Shaping a nanobody against a bacterial nucleotidyl transferase domain

A tryptophan near the end of a helix is the landmark of this site on a bacterial protein containing a polymerase nucleotidyl transferase domain. Around it lie an acidic stretch of another helix and two loops. The binder is a nanobody, with recognition loops CDR1, CDR2 and CDR3. Every structure and outcome here is a computed prediction, not a measurement.

The target: MSSETRRDEVLAILQQFKDRRGERYGITRIGLFGSVARGDSGPDSDIDVVYETDAPNLFRASHMRQELEEWMGCHVDVIRLRARMNPRLKARIQNEARYVT

The starting nanobody: EVQLVESGGGLVQPGGSLRLSCTASGMIFDDKMMGWYRQAPGNQRELAATINGLGITFYADSVKGRFTISRDKNTVYLQMNSLKPEDTAVYYCHLREILRGGSQAQYWGQGTQVTVSS

Predicted starting complex, target first:
């Protein structure tokens, strides 16, 4: 109940982030996974974000994570979706991720 | 020290309106995520509305179209229109932020009672 509202809040913020910062970070897709995406979260839960970009850059990724934390008001883990990555994590993302448009 | 002080609660008839205010002190908060949660007796505290430092708002489905969140410097407001008995709850102001070093902080007000009854 309240955890679904938390998920919807986070997705709304993430949608606005993509709309206003997508070009800056080269975002082609961005989504939410983890406990907030599953509805297992409270107001203090960490937020797990997955994204794809046409311009990967480590400094830009770090900046994006910081800005997302400012927008969300809580800790955000940011993962770039890659063809070669930890297979358990990739499977979890594939099963759980909720992408914005 | 960060303190959040709510005001504006009260008793109102169905269909009526109230405007809640929450004033934050102890920091510059115009760039922080703020919001209103509510808790009816016997229920979990639930989100009603949020607004971030960019003015992006979110509303729970149960209040969408009837409640409006806004902010002005130190104060966040919740305009509640077309109130229903099911809106009866204690309303809590909420602020959250990321601190330097990556820690996160969450602050709550004391709550203000809203009662919608004939």
């Amino acid at each position: 109940m309240s955890s679904e509202t938390r998920r919807d809040e986070v997705l709304a913020i993430l949608q606005q982030f993509k709309d206003r910062r997508g070009e800056r970070y080269g975002i082609t897709r961005i989504g939410l996974f983890g406990s907030v995406a599953r509805g297992d979260s409270g107001p203090d839960s960490d937020i797990d974000v997955v994204y794809e970009t046409d311009a990967p850059n480590l400094f830009r990724a770090s900046h994006m994570r910081q800005e997302l934390e400012e927008w969300m008001g809580c800790h955000v883990d940011v993962i770039r979706l890659r063809a070669r990555m930890n297979p358990r994590l990739k499977a979890r993302i594939q099963n759980e991720a909720r992408y914005v448009t | 020290e960060v303190q959040l002080v709510e005001s504006g609660g009260g008793l109102v008839q169905p269909g009526g309106s109230l405007r809640l205010s929450c004033t934050a002190s102890g920091m510059i908060f115009d760039d922080k995520m703020m919001g209103w949660y509510r808790q009816a007796p016997g229920n979990q505290r639930e989100l009603a509305a949020t607004i971030n430092g960019l003015g992006i708002t979110f509303y729970a489905d149960s209040v969408k179209g009837r409640f409006t969140i806004s902010r002005d410097k130190n104060t966040v407001y919740l305009q509640m229109n077309s109130l229903k008995p099911e809106d009866t709850a204690v309303y809590y102001c909420h602020l959250r932020e990321i601190l330097r070093g990556g820690s996160q902080a969450q602050y709550w007000g004391q709550g203000t009672q809203v009662t919608v009854s004939s």

Numbering is sequential along each chain, without an antibody scheme. All changes are in the binder, and each variant is made from and compared with the running best, initially the starting nanobody.

Weaker or stronger: the binder with Ile98→Leu? Weaker, by prediction. Ile98 in CDR3 rests against the target's Glu69, Gly73 and Cys74, whereas the leucine variant has no reliable pose. Leucine is equally hydrophobic but branches farther from the backbone, so shape may matter here.

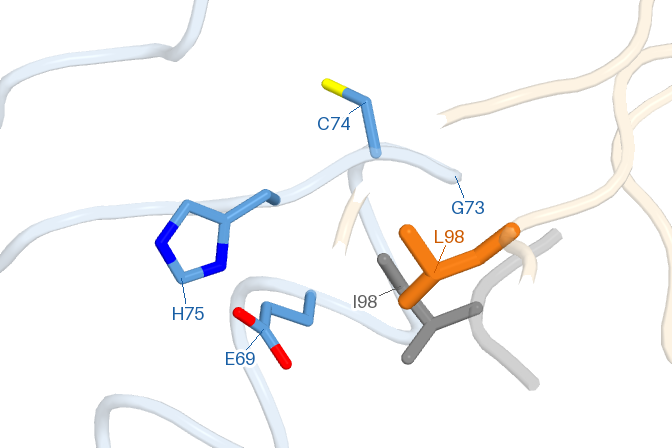
Ile98→Leu beside target Glu69, Gly73, Cys74 and His75, with the old side chain gray, the new one orange and target residues blue. Throughout, dashed lines are the polar contacts of just the one model drawn; only those that persist from model to model count as bonds in the text.

With Phe58→Asn/Ile98→Gln, should we expect the binder to improve? No, expect a decline. Phe58 in CDR2 lies across the target's Thr5, Asp8, Glu9 and Ala12. Both changes replace nonpolar packing groups with polar amides, and the complex cannot be modelled with confidence. Either could be responsible.

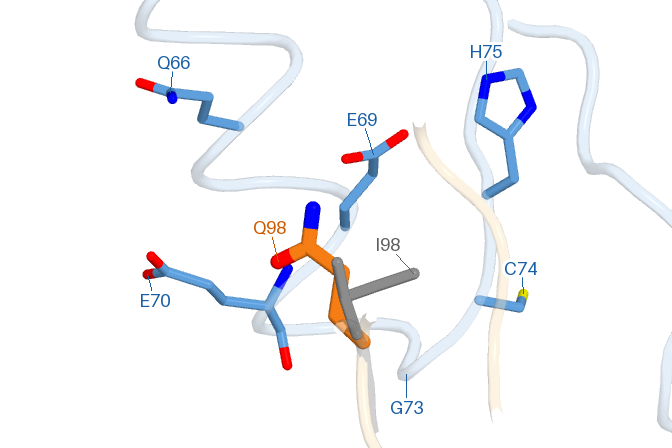
Ile98→Gln, laid onto the earlier pose, near target Glu69, Gly73, Cys74 and His75.

True or false: Asp31→Asn would outperform the running best? True, it is predicted to, and it is carried forward. Neither residue at this CDR1 position touches the target consistently, so contacts do not explain the gain. Shedding a negative charge might help opposite an acidic site.

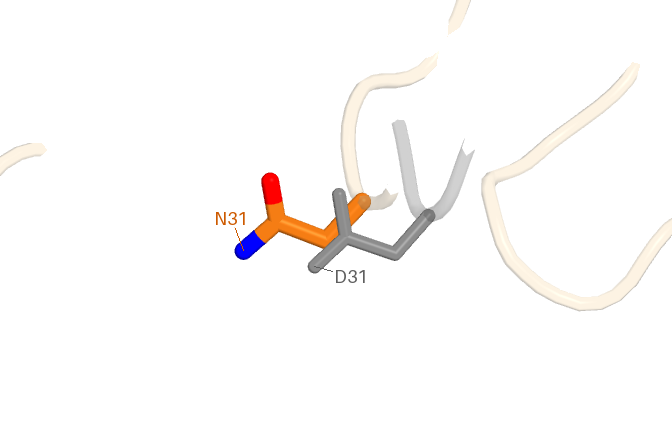
Asp31→Asn, with no target residue close enough to draw.

Does Leu54→Val undermine what the running best does well? No, it builds on it with a large predicted gain, and it stays. Both side chains at this CDR2 position pack against the target's Trp71. With the partner unchanged, a plausible inference is that shorter valine sits more comfortably against the ring.

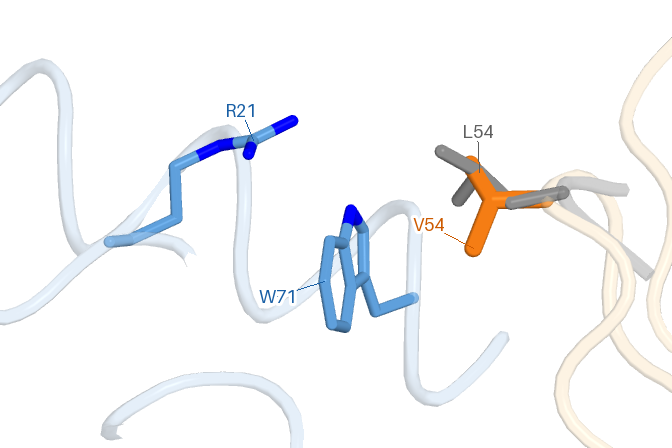
Leu54→Val near target Arg21 and Trp71.

Is the binder weaker or stronger with Ile98→Met/Gln104→Glu? Weaker, as modelled. Met98 keeps most of isoleucine's contacts but leaves the target's Gly73. Gln104 in CDR3 hydrogen-bonds to the backbone of target Asp44 and His75; glutamate loses both bonds and brings a negative charge near Asp44, a likely penalty. The binder's Arg96 also loses its salt bridge to target Glu9.

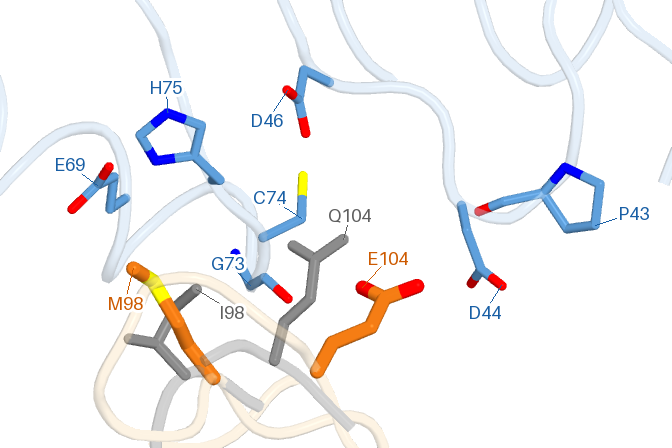
Ile98→Met/Gln104→Glu near target Asp44, Glu69, Cys74 and His75.

If we introduce Phe58→Asp, should we expect improvement? No, expect a steep decline. The ring that covers the target's Asp8 and Glu9 becomes a small carboxylate, and no dependable pose emerges. Lost packing probably contributes, perhaps worsened by repulsion.

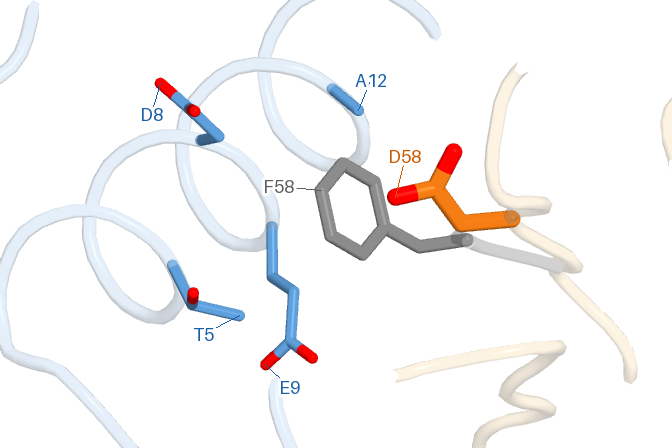
Phe58→Asp near target Thr5, Asp8, Glu9 and Ala12.

True or false: Thr50→Ala/Ile56→Leu would beat the running best? False, it is predicted to fall far short. In CDR2, Thr50 hydrogen-bonds to the target's Glu9, while Ile56 lies against its Gln16, Arg20 and Trp71. The variant removes the hydroxyl and moves a branch point together, and its uncertain pose leaves their effects unresolved.

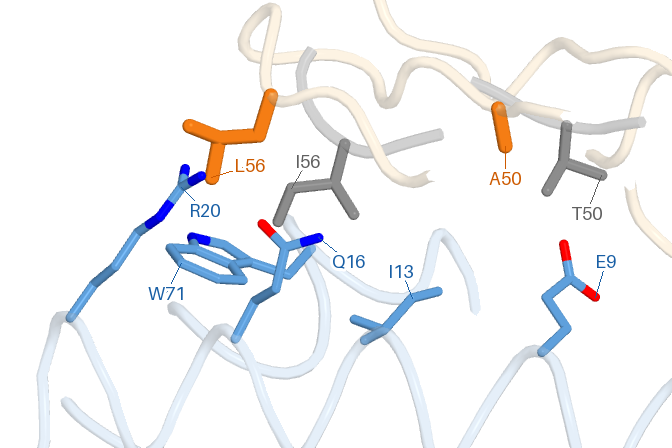
Thr50→Ala/Ile56→Leu near target Glu9, Gln16, Arg20 and Trp71.

Does Ile56→Val/Ile98→Val undermine the running best? No, it is predicted to build on it, and both valines are kept. Position 56 trades the target's Arg20 for Ile13, retaining Gln16 and Trp71, and the binder's Val54 gains a backbone hydrogen bond to Arg20. Val98 keeps target Glu69, Gly73 and Cys74 but not His75. Trimming a carbon from each may allow closer seating, though neither change can take the credit alone.

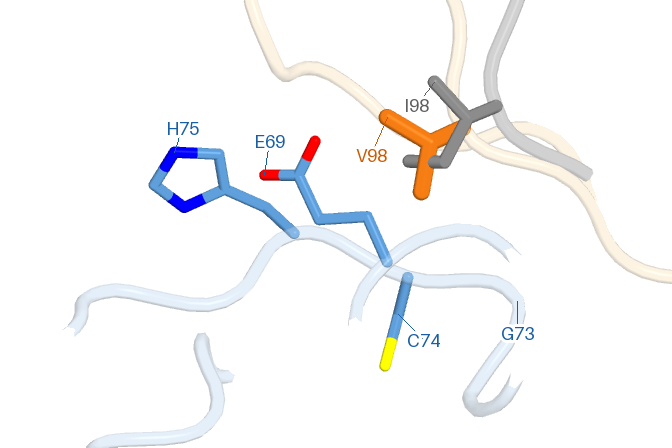
Ile98→Val near target Glu69, Gly73, Cys74 and His75.

Weaker or stronger: the binder with Val54→Gly/Val56→Ile? Much weaker, by prediction. Gly54 loses the packing on the target's Trp71 and the hydrogen bond to its Arg20, which it now only grazes. Ile56 resumes its former contacts. Since an earlier running best tolerated that isoleucine, the missing side chain at 54 is the likelier cause.

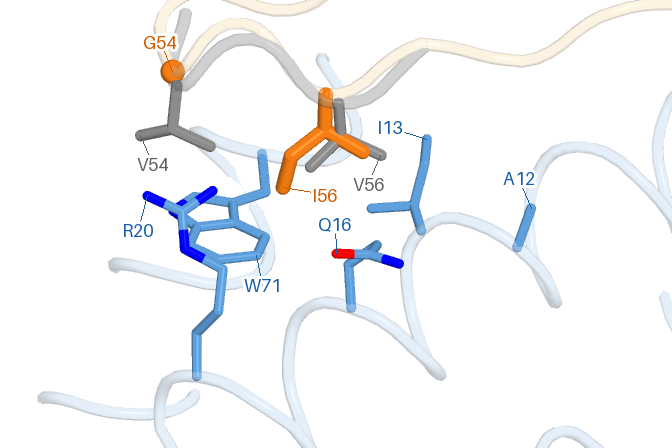
Val54→Gly/Val56→Ile near target Ile13, Gln16, Arg20 and Trp71.

Should we expect Asn52→Asp to improve the binder? No, expect a large decline. Asn52 in CDR2 hydrogen-bonds to the backbone of the target's Trp71, and the variant finds no convincing pose. Aspartate has almost the same shape but is charged and cannot donate a hydrogen bond, which suggests the amide matters.

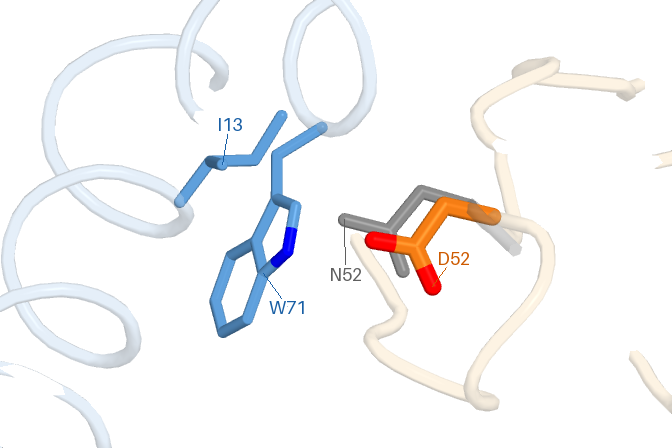
Asn52→Asp, laid onto the earlier pose, near target Ile13 and Trp71.

True or false: Val54→Asn/Val98→Thr would outperform the running best? False, it is predicted to underperform badly. Asn54 adds a hydrogen bond to the target's Trp71, and Thr98 bonds to the backbone of its Gly73 and Cys74. But packing on target Arg20, Glu69 and Gly73 goes, as does the bond from the binder's Gln104 to target Asp44. New hydrogen bonds may not repay the cost of taking polar groups out of water.

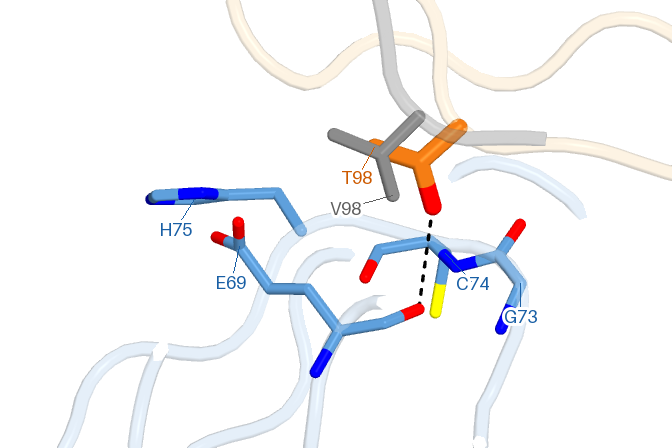
Val98→Thr near target Glu69, Gly73, Cys74 and His75.

Does Arg96→Pro/Val98→Lys undermine the running best? Yes, severely, as modelled. Arg96 in CDR3 ties together two parts of the target, with a salt bridge to Glu9 and a hydrogen bond to the Met72 backbone. Proline makes neither and only brushes Gly73. Lys98 finds no lasting partner despite the site's acidity, and the binder's Gln104 loses both its bonds to the target's backbone.

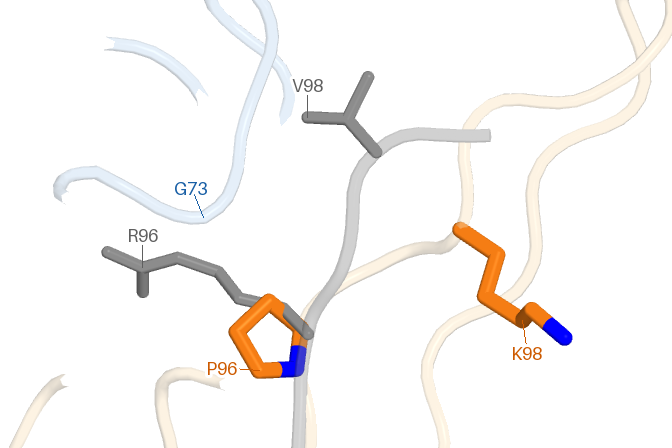
Arg96→Pro/Val98→Lys near target Gly73, with the old binder laid onto the new pose.

Weaker or stronger: the binder with Val54→Leu/Val98→Ile? Predicted to be far weaker. Both positions revert to their starting residues. Leu54 still meets the target's Trp71 but loses Arg20, while Ile98 exchanges target Gly73 for His75. The result agrees with the earlier preference for valine at 54, without isolating position 98.

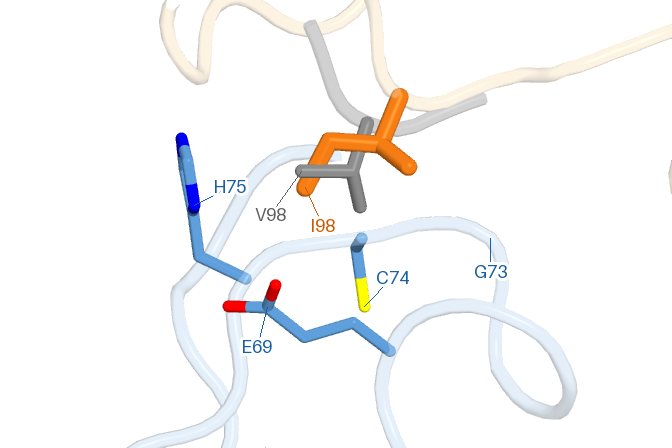
Val98→Ile near target Glu69, Gly73, Cys74 and His75.

If we introduce Asn52→Pro/Gly102→Glu, should we expect improvement? No, expect a sharp drop, with no trustworthy pose. Proline lacks the amide that bonds to the target's Trp71 and may distort CDR2. Gly102 in CDR3 only skims the target's His75, and glutamate there adds bulk and negative charge. Either change could do harm.

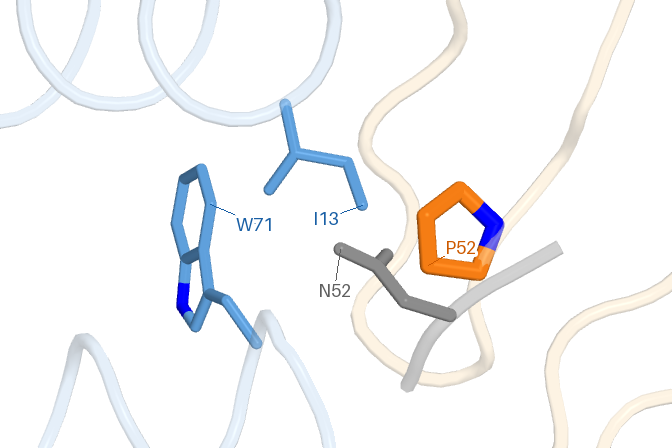
Asn52→Pro near target Ile13 and Trp71.

True or false: Phe58→Gln would beat the running best? False, it is predicted to do far worse. The ring's packing on the target's Thr5, Asp8 and Glu9 gives way to an unresolved pose. Glutamine is neutral, so repulsion alone is unlikely to explain the losses here; the broad nonpolar face seems to matter.

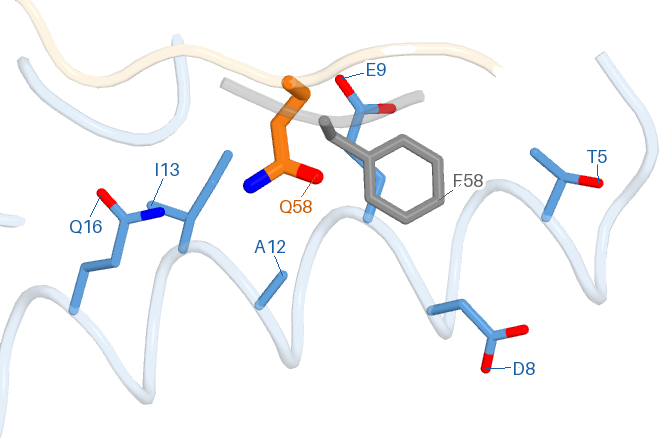
Phe58→Gln near target Thr5, Asp8, Glu9 and Ala12.

Does Met33→Val/Glu97→Gly undermine the running best? No, it is predicted to build on it, and both changes are carried forward. Val33 in CDR1 keeps methionine's contact with the target's Met72. Glu97 scarcely reaches target Gly73, whereas Gly97 forms a backbone-to-backbone hydrogen bond with it, and the binder's Val98 and Gly102 gain contact with target His75. Glycine's flexibility and the lost charge may let CDR3 settle closer, but Val33 could also contribute.

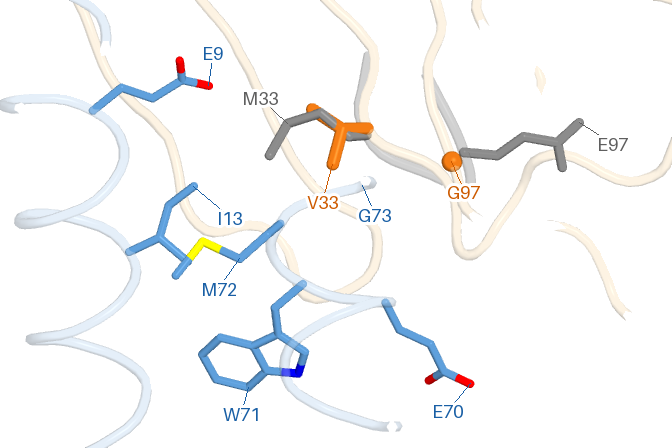
Met33→Val/Glu97→Gly near target Trp71, Met72 and Gly73.

Is the binder weaker or stronger with Val33→Phe/Val98→Thr? Much weaker, by prediction. Phe33 reaches the target's Ile13 as well as Met72, while Thr98 swaps packing on target Cys74 and His75 for a hydrogen bond to the Gly73 backbone. The pose shifts, and the binder's Arg96 loses its bond to Met72. The ring may crowd the interface, though threonine also appeared in an earlier losing pair.

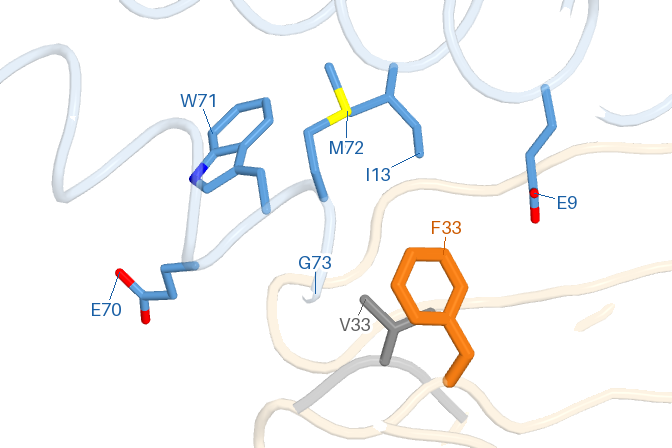
Val33→Phe near target Glu9, Ile13 and Met72.

With Asn52→Tyr, should we expect the binder to improve? No, expect a large decline. Tyrosine gives up the target's Trp71 to hydrogen-bond with its Glu9 and pack on Glu9 and Ile13. The binder's Arg96 loses its salt bridge to Glu9, Val33 leaves target Met72, and Val56 leaves Trp71. The big ring seems to gain its contacts at its neighbors' expense.

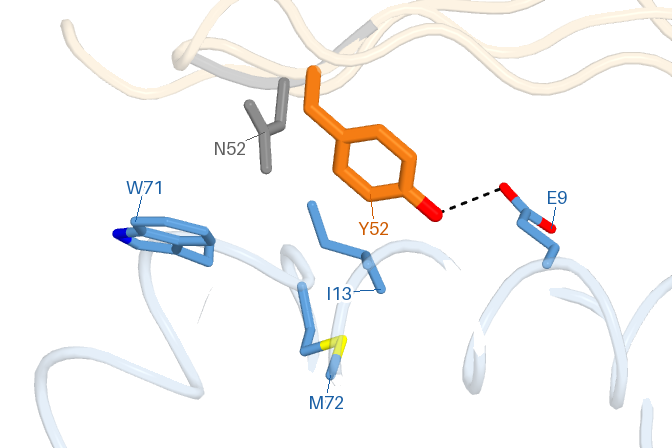
Asn52→Tyr near target Glu9, Ile13, Trp71 and Met72.

The best design overall carries Asp31→Asn/Met33→Val/Leu54→Val/Ile56→Val/Glu97→Gly/Ile98→Val. It has a confidently modelled interface and is predicted to be far better than the start.

Its sequence: EVQLVESGGGLVQPGGSLRLSCTASGMIFDNKVMGWYRQAPGNQRELAATINGVGVTFYADSVKGRFTISRDKNTVYLQMNSLKPEDTAVYYCHLRGVLRGGSQAQYWGQGTQVTVSS

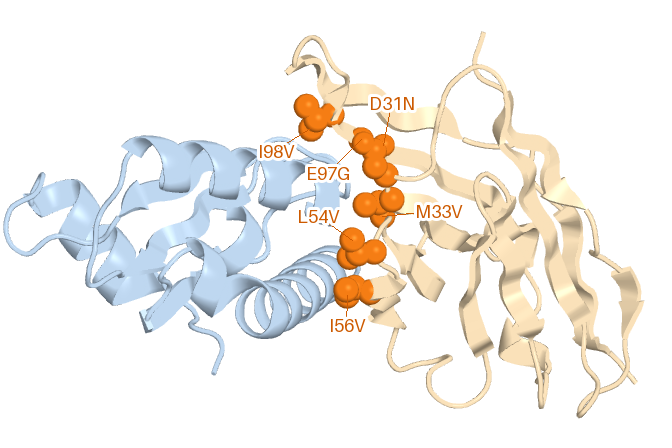
The final complex, with the target pale blue, the binder pale orange and side chains that differ from the start as orange spheres.

What does this target want from a binder? The predictions favor compact, branched nonpolar side chains around its Trp71 and Met72, with valines at binder positions 33, 54 and 56, and another at 98 against target Cys74 and His75. Only the valine at 54 wins in isolation. They favor the ring of binder Phe58 over the target's first helix and the small neutral amide of Asn52 at the Trp71 backbone. The binder's Thr50 and Arg96 engage target Glu9, while its Gly97, Gly102 and Gln104 hydrogen-bond to the target's loops, although those residues are changed only in pairs.

The predictions argue against new negative charges facing this acidic site, polar replacements for the packing residues at 54, 58 and 98, and bulky rings at 52 and possibly 33. They favor a snug fit that preserves the existing hydrogen bonds and salt bridge over extra contacts that displace them.